The target is an acylphosphatase from Acinetobacter: MQQGFYLTVMGKVQGVGYRRWFAKQAQAKGLTGYVKNLANGEVEAVIYGERCAVQEMLDQSLVGPSRAEVTYLHYRSYDQTDDQGFSIVR

The starting binder is a nanobody: QVQLQESGGGLVQPGGSLRLSCAASGSIVSKSHVGWYRQAPGKQREPVAISTKIGITRYAEPVKGRFTISRDNAQNKVYLQMNSLKPEDTAVYYCWLMNTALLLHSWGQGTQVTVSS

This is the structural model for those sequences.
Amino acid sequence: MQQGFYLTVMGKVQGVGYRRWFAKQAQAKGLTGYVKNLANGEVEAVIYGERCAVQEMLDQSLVGPSRAEVTYLHYRSYDQTDDQGFSIVR
Amino acid sequence: QVQLQESGGGLVQPGGSLRLSCAASGSIVSKSHVGWYRQAPGKQREPVAISTKIGITRYAEPVKGRFTISRDNAQNKVYLQMNSLKPEDTAVYYCWLMNTALLLHSWGQGTQVTVSS
């Protein structure tokens, strides 16, 4: 069953390796989408793929890499069909 | 749906302690991320403490060393122990829960904490 989410990640999440870590996790799970730093200091992402993999990615998004301090995760359903892999957007 | 109900707020002197409690409907605390946030008058809601379902805890800088988040999975409750309280800790405190398997995230109604001499 395929499922997609748009999410925003808040906390100490820029300049700490979050996007690179996120992309590596998502690629390992076979997810498509992207991750991008926002001007307000947050990180946004789209993840799309198999339901269990997407749910695991949401759980890991709140954890982050060791240098990150994630303090809030907002997510909502998202119909994404265009991405062929998982990328870091600059 | 999950309902969250906070309790344990009140008026306390600077340097005092309070323990907030959050009761969740349903037996899902053990499989969820949980947290405490606060909102002072005229300010945005801000994070205080988070406990991930895999056992990682994080605290906002102003409360590190003074506040402790914990959970009681058997009673389906989340706690915030607040020590060495300061006037700047005055706010409405909200319990938060996220369960990705059920695609739920919920806020409690809030409990007022007032630190004043």

The site lies where a target helix, bearing Q55, L58, D59, L62 and V63, runs beside a strand bearing T71, Y72 and Y75, with the target's E69 and F5 nearby. We number each chain sequentially, without an antibody scheme. Every structure and effect we discuss comes from computation, and none has been confirmed by experiment. Each mutant is made from, and compared with, the best binder so far, which we call the parent.

## Positions 33 and 58

We begin with H to R at position 33 and R to Y at position 58, and the mutant scores below the parent. In CDR1, R33 trades histidine's hydrogen bond to target D59 for a salt bridge. In CDR2, Y58 rests on target V63 but loses arginine's hydrogen bonds to the helix backbone. The whole binder shifts, and we cannot separate the two effects.

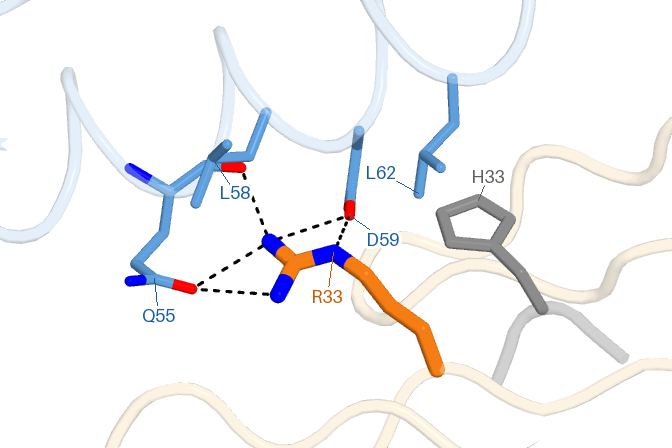
H to R at position 33, with the old side chain gray, the new one orange, and target Q55, L58, D59 and L62 blue. In every panel, a dashed line is a polar contact in that particular model; some don't hold up in repeat predictions, and the text doesn't count them.

## Positions 100 and 104

T to D at position 100 with L to R at position 104 is predicted to be strongly deleterious. The parent's T100, in CDR3, lies against target L58 and hydrogen-bonds to target D59, while its L104 only grazes the target. The mutant cannot be placed reliably, though repulsion between neighboring carboxylates is a plausible cause.

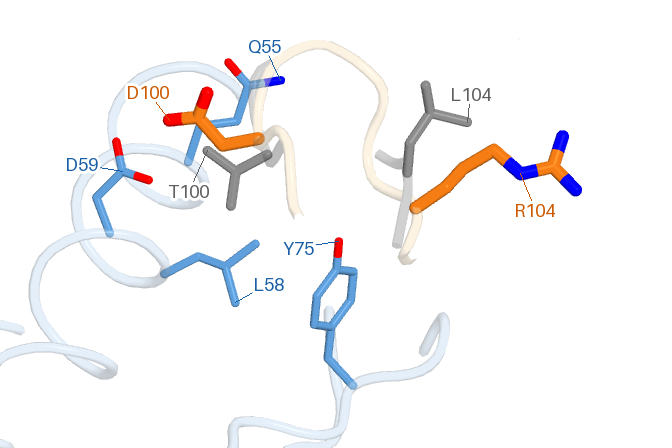
T to D at position 100 and L to R at position 104, with target Q55, L58, D59 and Y75.

## Position 52

For T to D at position 52, the predicted effect is negative. Threonine brushes target L62 and V63; aspartate brushes only the valine, with which binder I54 and R58 lose interactions. A charge probably sits poorly beside this nonpolar patch.

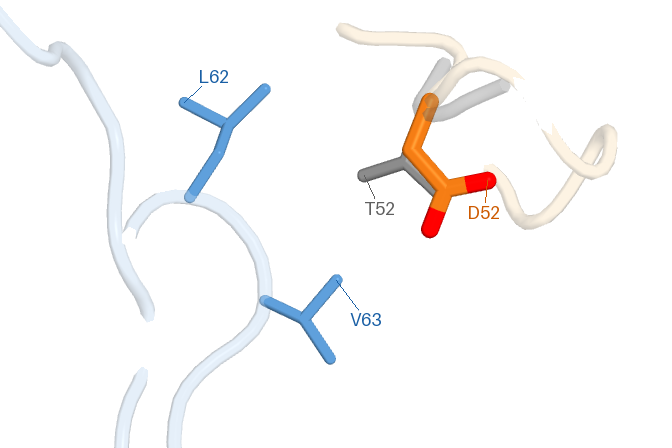
T to D at position 52, with target L62 and V63.

## Position 33

H to I at position 33 scores far below the parent. No dependable structure emerges, but isoleucine cannot supply histidine's hydrogen bond to target D59, and its branched shape may fit poorly against target L62.

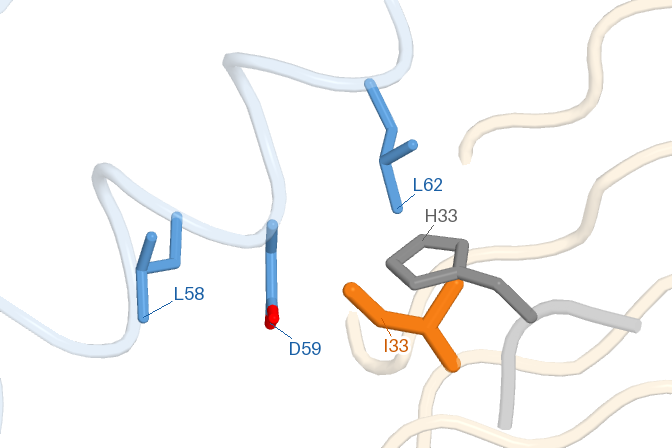
H to I at position 33, with target L58, D59 and L62.

## Positions 53 and 100

Together, K to R at position 53 and T to K at position 100 are computed to be highly unfavorable. Both original residues engage target D59, the lysine through a salt bridge. Extra positive charge might seem to suit that acid, but position 100 may lack room for a long chain. The mutant's own contacts are uncertain.

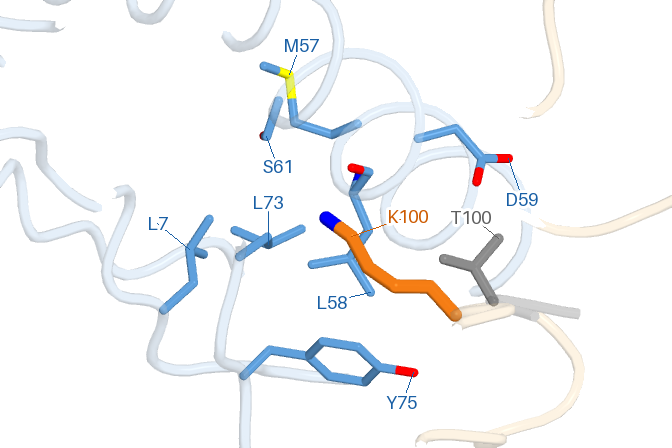
T to K at position 100, overlaid on the parent's pose, with target residues including L58, D59, L73 and Y75.

## Position 103

L to S at position 103 is predicted to be deleterious. Leucine leans on the ring of target F5, whereas serine finds no lasting partner, and binder H33 also loses its hydrogen bond to target D59. That hydrophobic contact may help seat the surrounding loops.

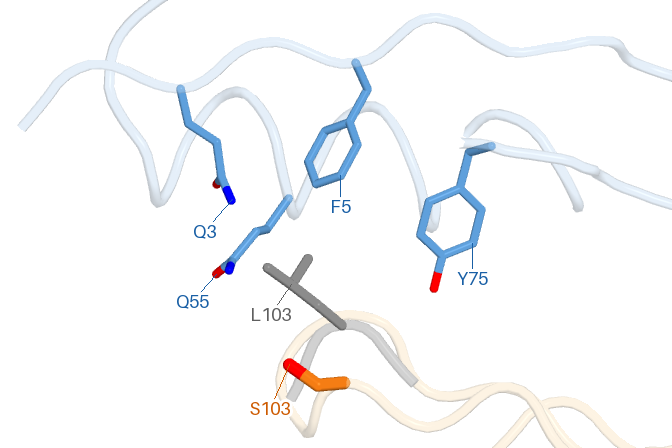
L to S at position 103, with target Q3, F5, Q55 and Y75.

## Positions 33 and 56

With H to Q at position 33 and I to Y at position 56, the predicted effect is strongly negative. Q33 bonds to the backbone of target D59 instead of its side chain, and Y56 presses on target V63, which isoleucine hardly reached. Losing the bond to the carboxylate may matter, although either substitution could be responsible.

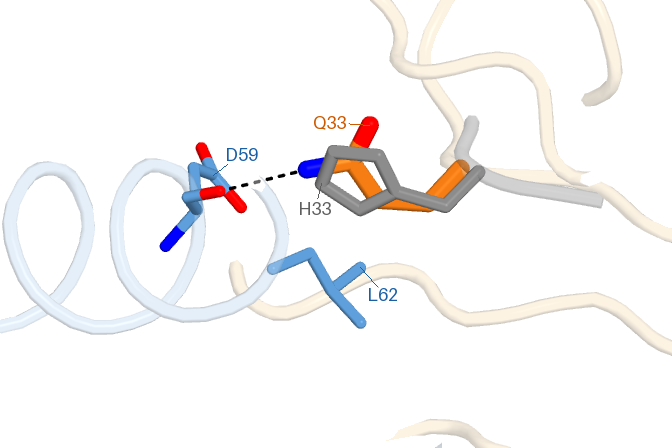
H to Q at position 33, with target D59 and L62.

## Position 101

A to P at position 101 scores below the parent. Both residues merely skim target Q55, so the contacts do not explain the result.

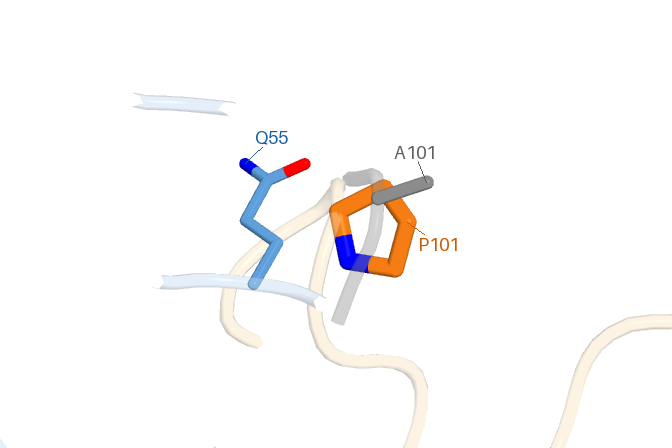
A to P at position 101, with target Q55.

## Position 58

R to T at position 58 is computed to be unfavorable. Arginine donates hydrogen bonds to the backbone of target L62 and V63. Threonine touches target E69 and V70 without bonding to either, which suggests that contact alone cannot replace a polar link to the backbone.

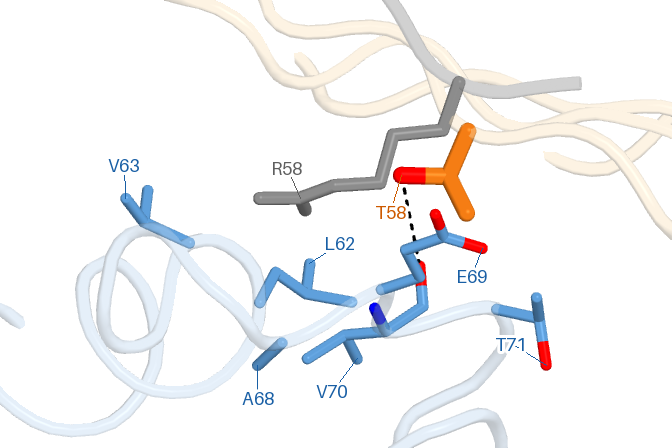
R to T at position 58, with target residues including L62, V63, E69 and V70.

## Position 52

T to L at position 52 is predicted to be beneficial. Leucine settles against target L62 and V63, which threonine scarcely met. Binder I54 lets go of that valine, while binder L103 picks up target Y75. Set beside the aspartate mutant, this suggests that the patch prefers a nonpolar partner of about leucine's size. This mutant becomes the parent.

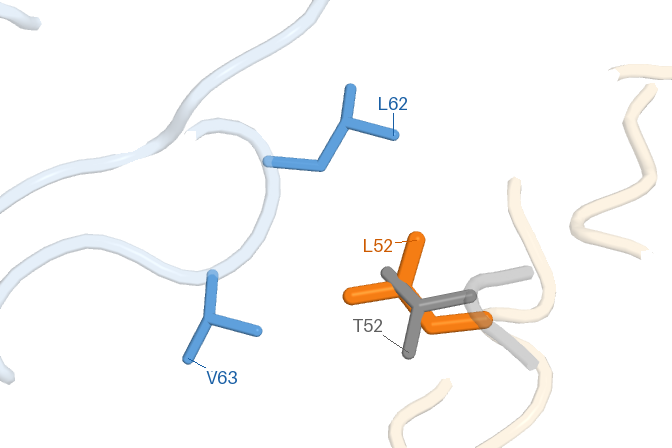
T to L at position 52, with target L62 and V63.

## Positions 58 and 100

R to Y at position 58 with T to S at position 100 scores far below the new parent. Tyrosine gives up the hydrogen bonds to the backbone of target L62, V63 and V70, while serine still meets target L58 and bonds to target D59. We might therefore suspect the tyrosine, but the pair does not isolate it.

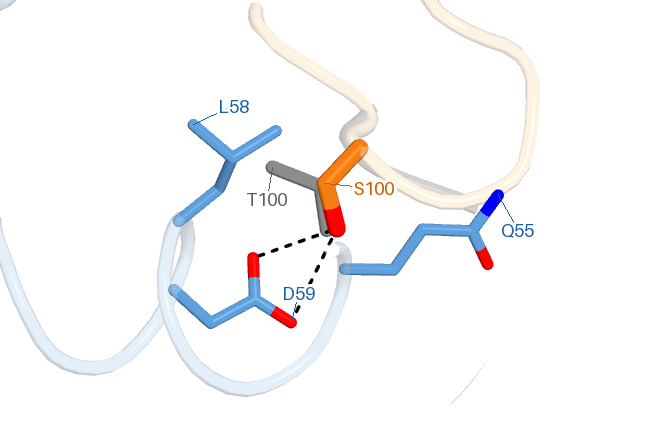
T to S at position 100, with target Q55, L58 and D59.

## Positions 100 and 103

The predicted effect of T to R at position 100 and L to G at position 103 is large and negative. With no trustworthy structure, we reason from the parent: arginine may crowd target L58 and D59, and glycine removes the side chain that covered target F5 and Y75.

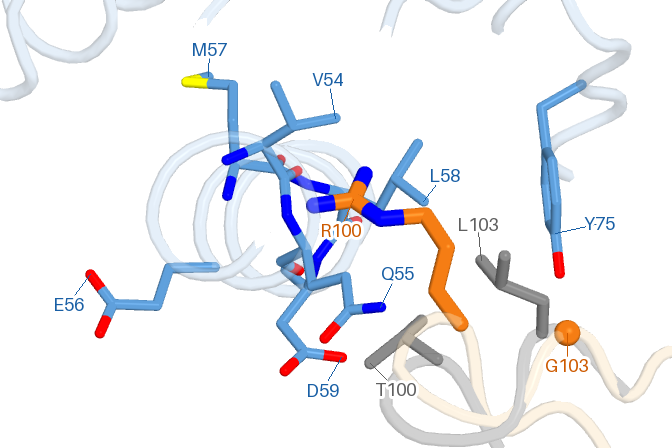
T to R at position 100 and L to G at position 103, overlaid on the parent's pose, with target residues including Q55, L58, D59 and Y75.

## Positions 101 and 105

A to R at position 101 with H to F at position 105 is computed to be favorable. In this parent H105 has no stable contact, whereas F105 lies against target Y72, H74 and Y75, an aromatic surface likely to suit a nonpolar ring. R101 uses its own backbone to hydrogen-bond to target Q55, which alanine only grazed.

The framework adjusts too: binder P47 gains target M10 and Y72, and binder K64 forms a salt bridge with target E69. In exchange, binder Y37 loses its bond to the backbone of target T71, and binder L103 leaves target Y75. We cannot credit either substitution alone, and both are carried forward.

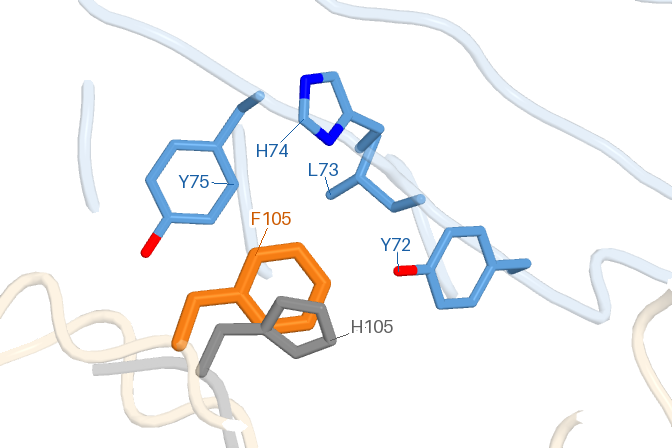
H to F at position 105, with target Y72, L73, H74 and Y75.

## Position 52

L to Y at position 52 is predicted to be strongly deleterious. Leucine fits against target L62 and V63, but the mutant has no convincing placement. The larger, rigid ring probably exceeds the available space.

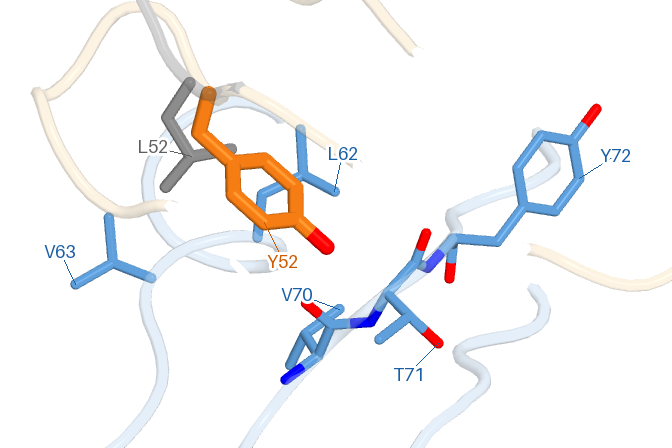
L to Y at position 52, overlaid on the parent's pose, with target L62, V63, V70, T71 and Y72.

## Position 50

I to Y at position 50 scores far below the parent. Isoleucine sits against target T71. Where tyrosine would lie is uncertain, but its bulk may keep the binder from closing onto the strand.

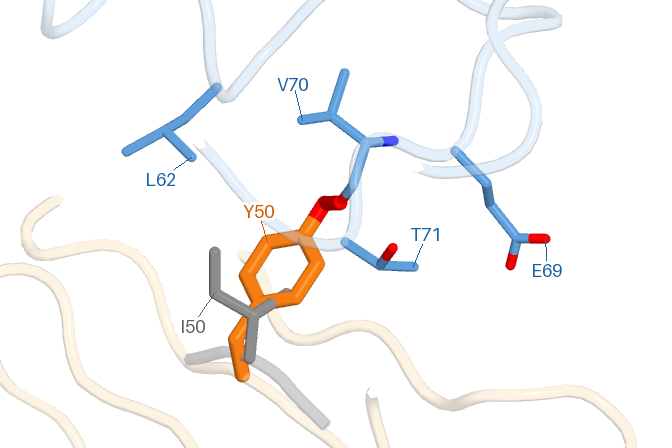
I to Y at position 50, with target L62, E69, V70 and T71.

## Positions 58 and 100

Combining R to W at position 58 with T to L at position 100 is computed to be highly unfavorable. The complex is too uncertain to read. Still, leucine lacks the hydroxyl that bonds to target D59, and tryptophan is unlikely to reproduce arginine's bonds to the target backbone.

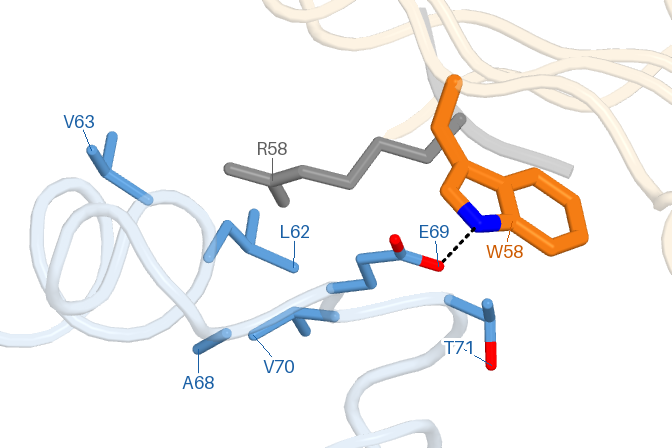
R to W at position 58, with target residues including L62, V63, E69 and V70.

## Positions 50 and 52

For I to Y at position 50 with L to Y at position 52, the predicted effect is strongly negative. Rings replace the aliphatic chains that met target T71, L62 and V63, and no reliable arrangement results. Each substitution scores poorly alone, and neither rescues the other.

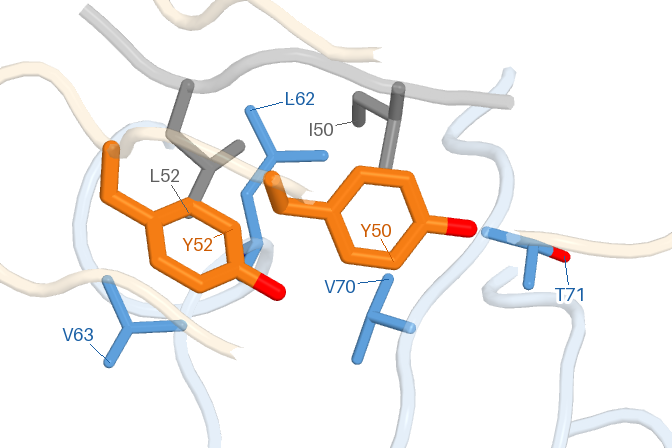
L to Y at position 52 and I to Y at position 50, with target L62, V63, V70 and T71.

## Positions 58 and 98

R to N at position 58 with M to L at position 98 scores above the parent. Asparagine gives up arginine's bonds to the helix, yet still touches target E69 and hydrogen-bonds to the backbone of target V70, a link the earlier threonine lacked. L98 keeps methionine's contact with target Y75 and drops target L73. These losses do not explain the gain, and neither substitution is tested alone. Both are kept.

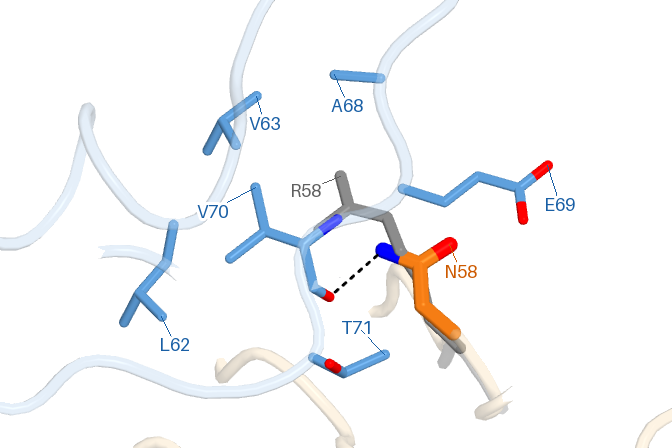
R to N at position 58, with target residues including L62, V63, E69 and V70.

## The resulting binder

The best design carries L52, N58, L98, R101 and F105. It scores far above the start, and its interface is predicted with confidence.

Here is its sequence: QVQLQESGGGLVQPGGSLRLSCAASGSIVSKSHVGWYRQAPGKQREPVAISLKIGITNYAEPVKGRFTISRDNAQNKVYLQMNSLKPEDTAVYYCWLLNTRLLLFSWGQGTQVTVSS

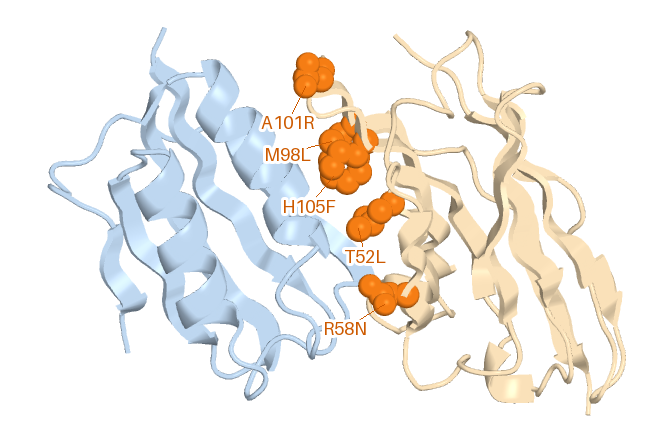
The final complex, with the target pale blue, the binder pale orange and the substituted side chains as orange spheres.

So what does this target want? Along the helix, the predictions favor polar partners for target D59, supplied by binder H33, K53 and a compact T100, and a medium-sized aliphatic residue at position 52 against target L62 and V63. Binder position 58 appears to need a hydrogen-bond donor that reaches the target backbone.

Along the strands, they favor mostly nonpolar coverage: binder P47 and I50 on target T71; binder Y37, W96, F105 and W107 around target Y72; and leucines at positions 98 and 103 on target Y75 and F5, respectively. They argue against tyrosine at binder position 50 or 52, aspartate at 52, isoleucine at 33, threonine at 58, proline at 101 and serine at 103. Replacing T100 also looks risky, though we see it changed only alongside other substitutions.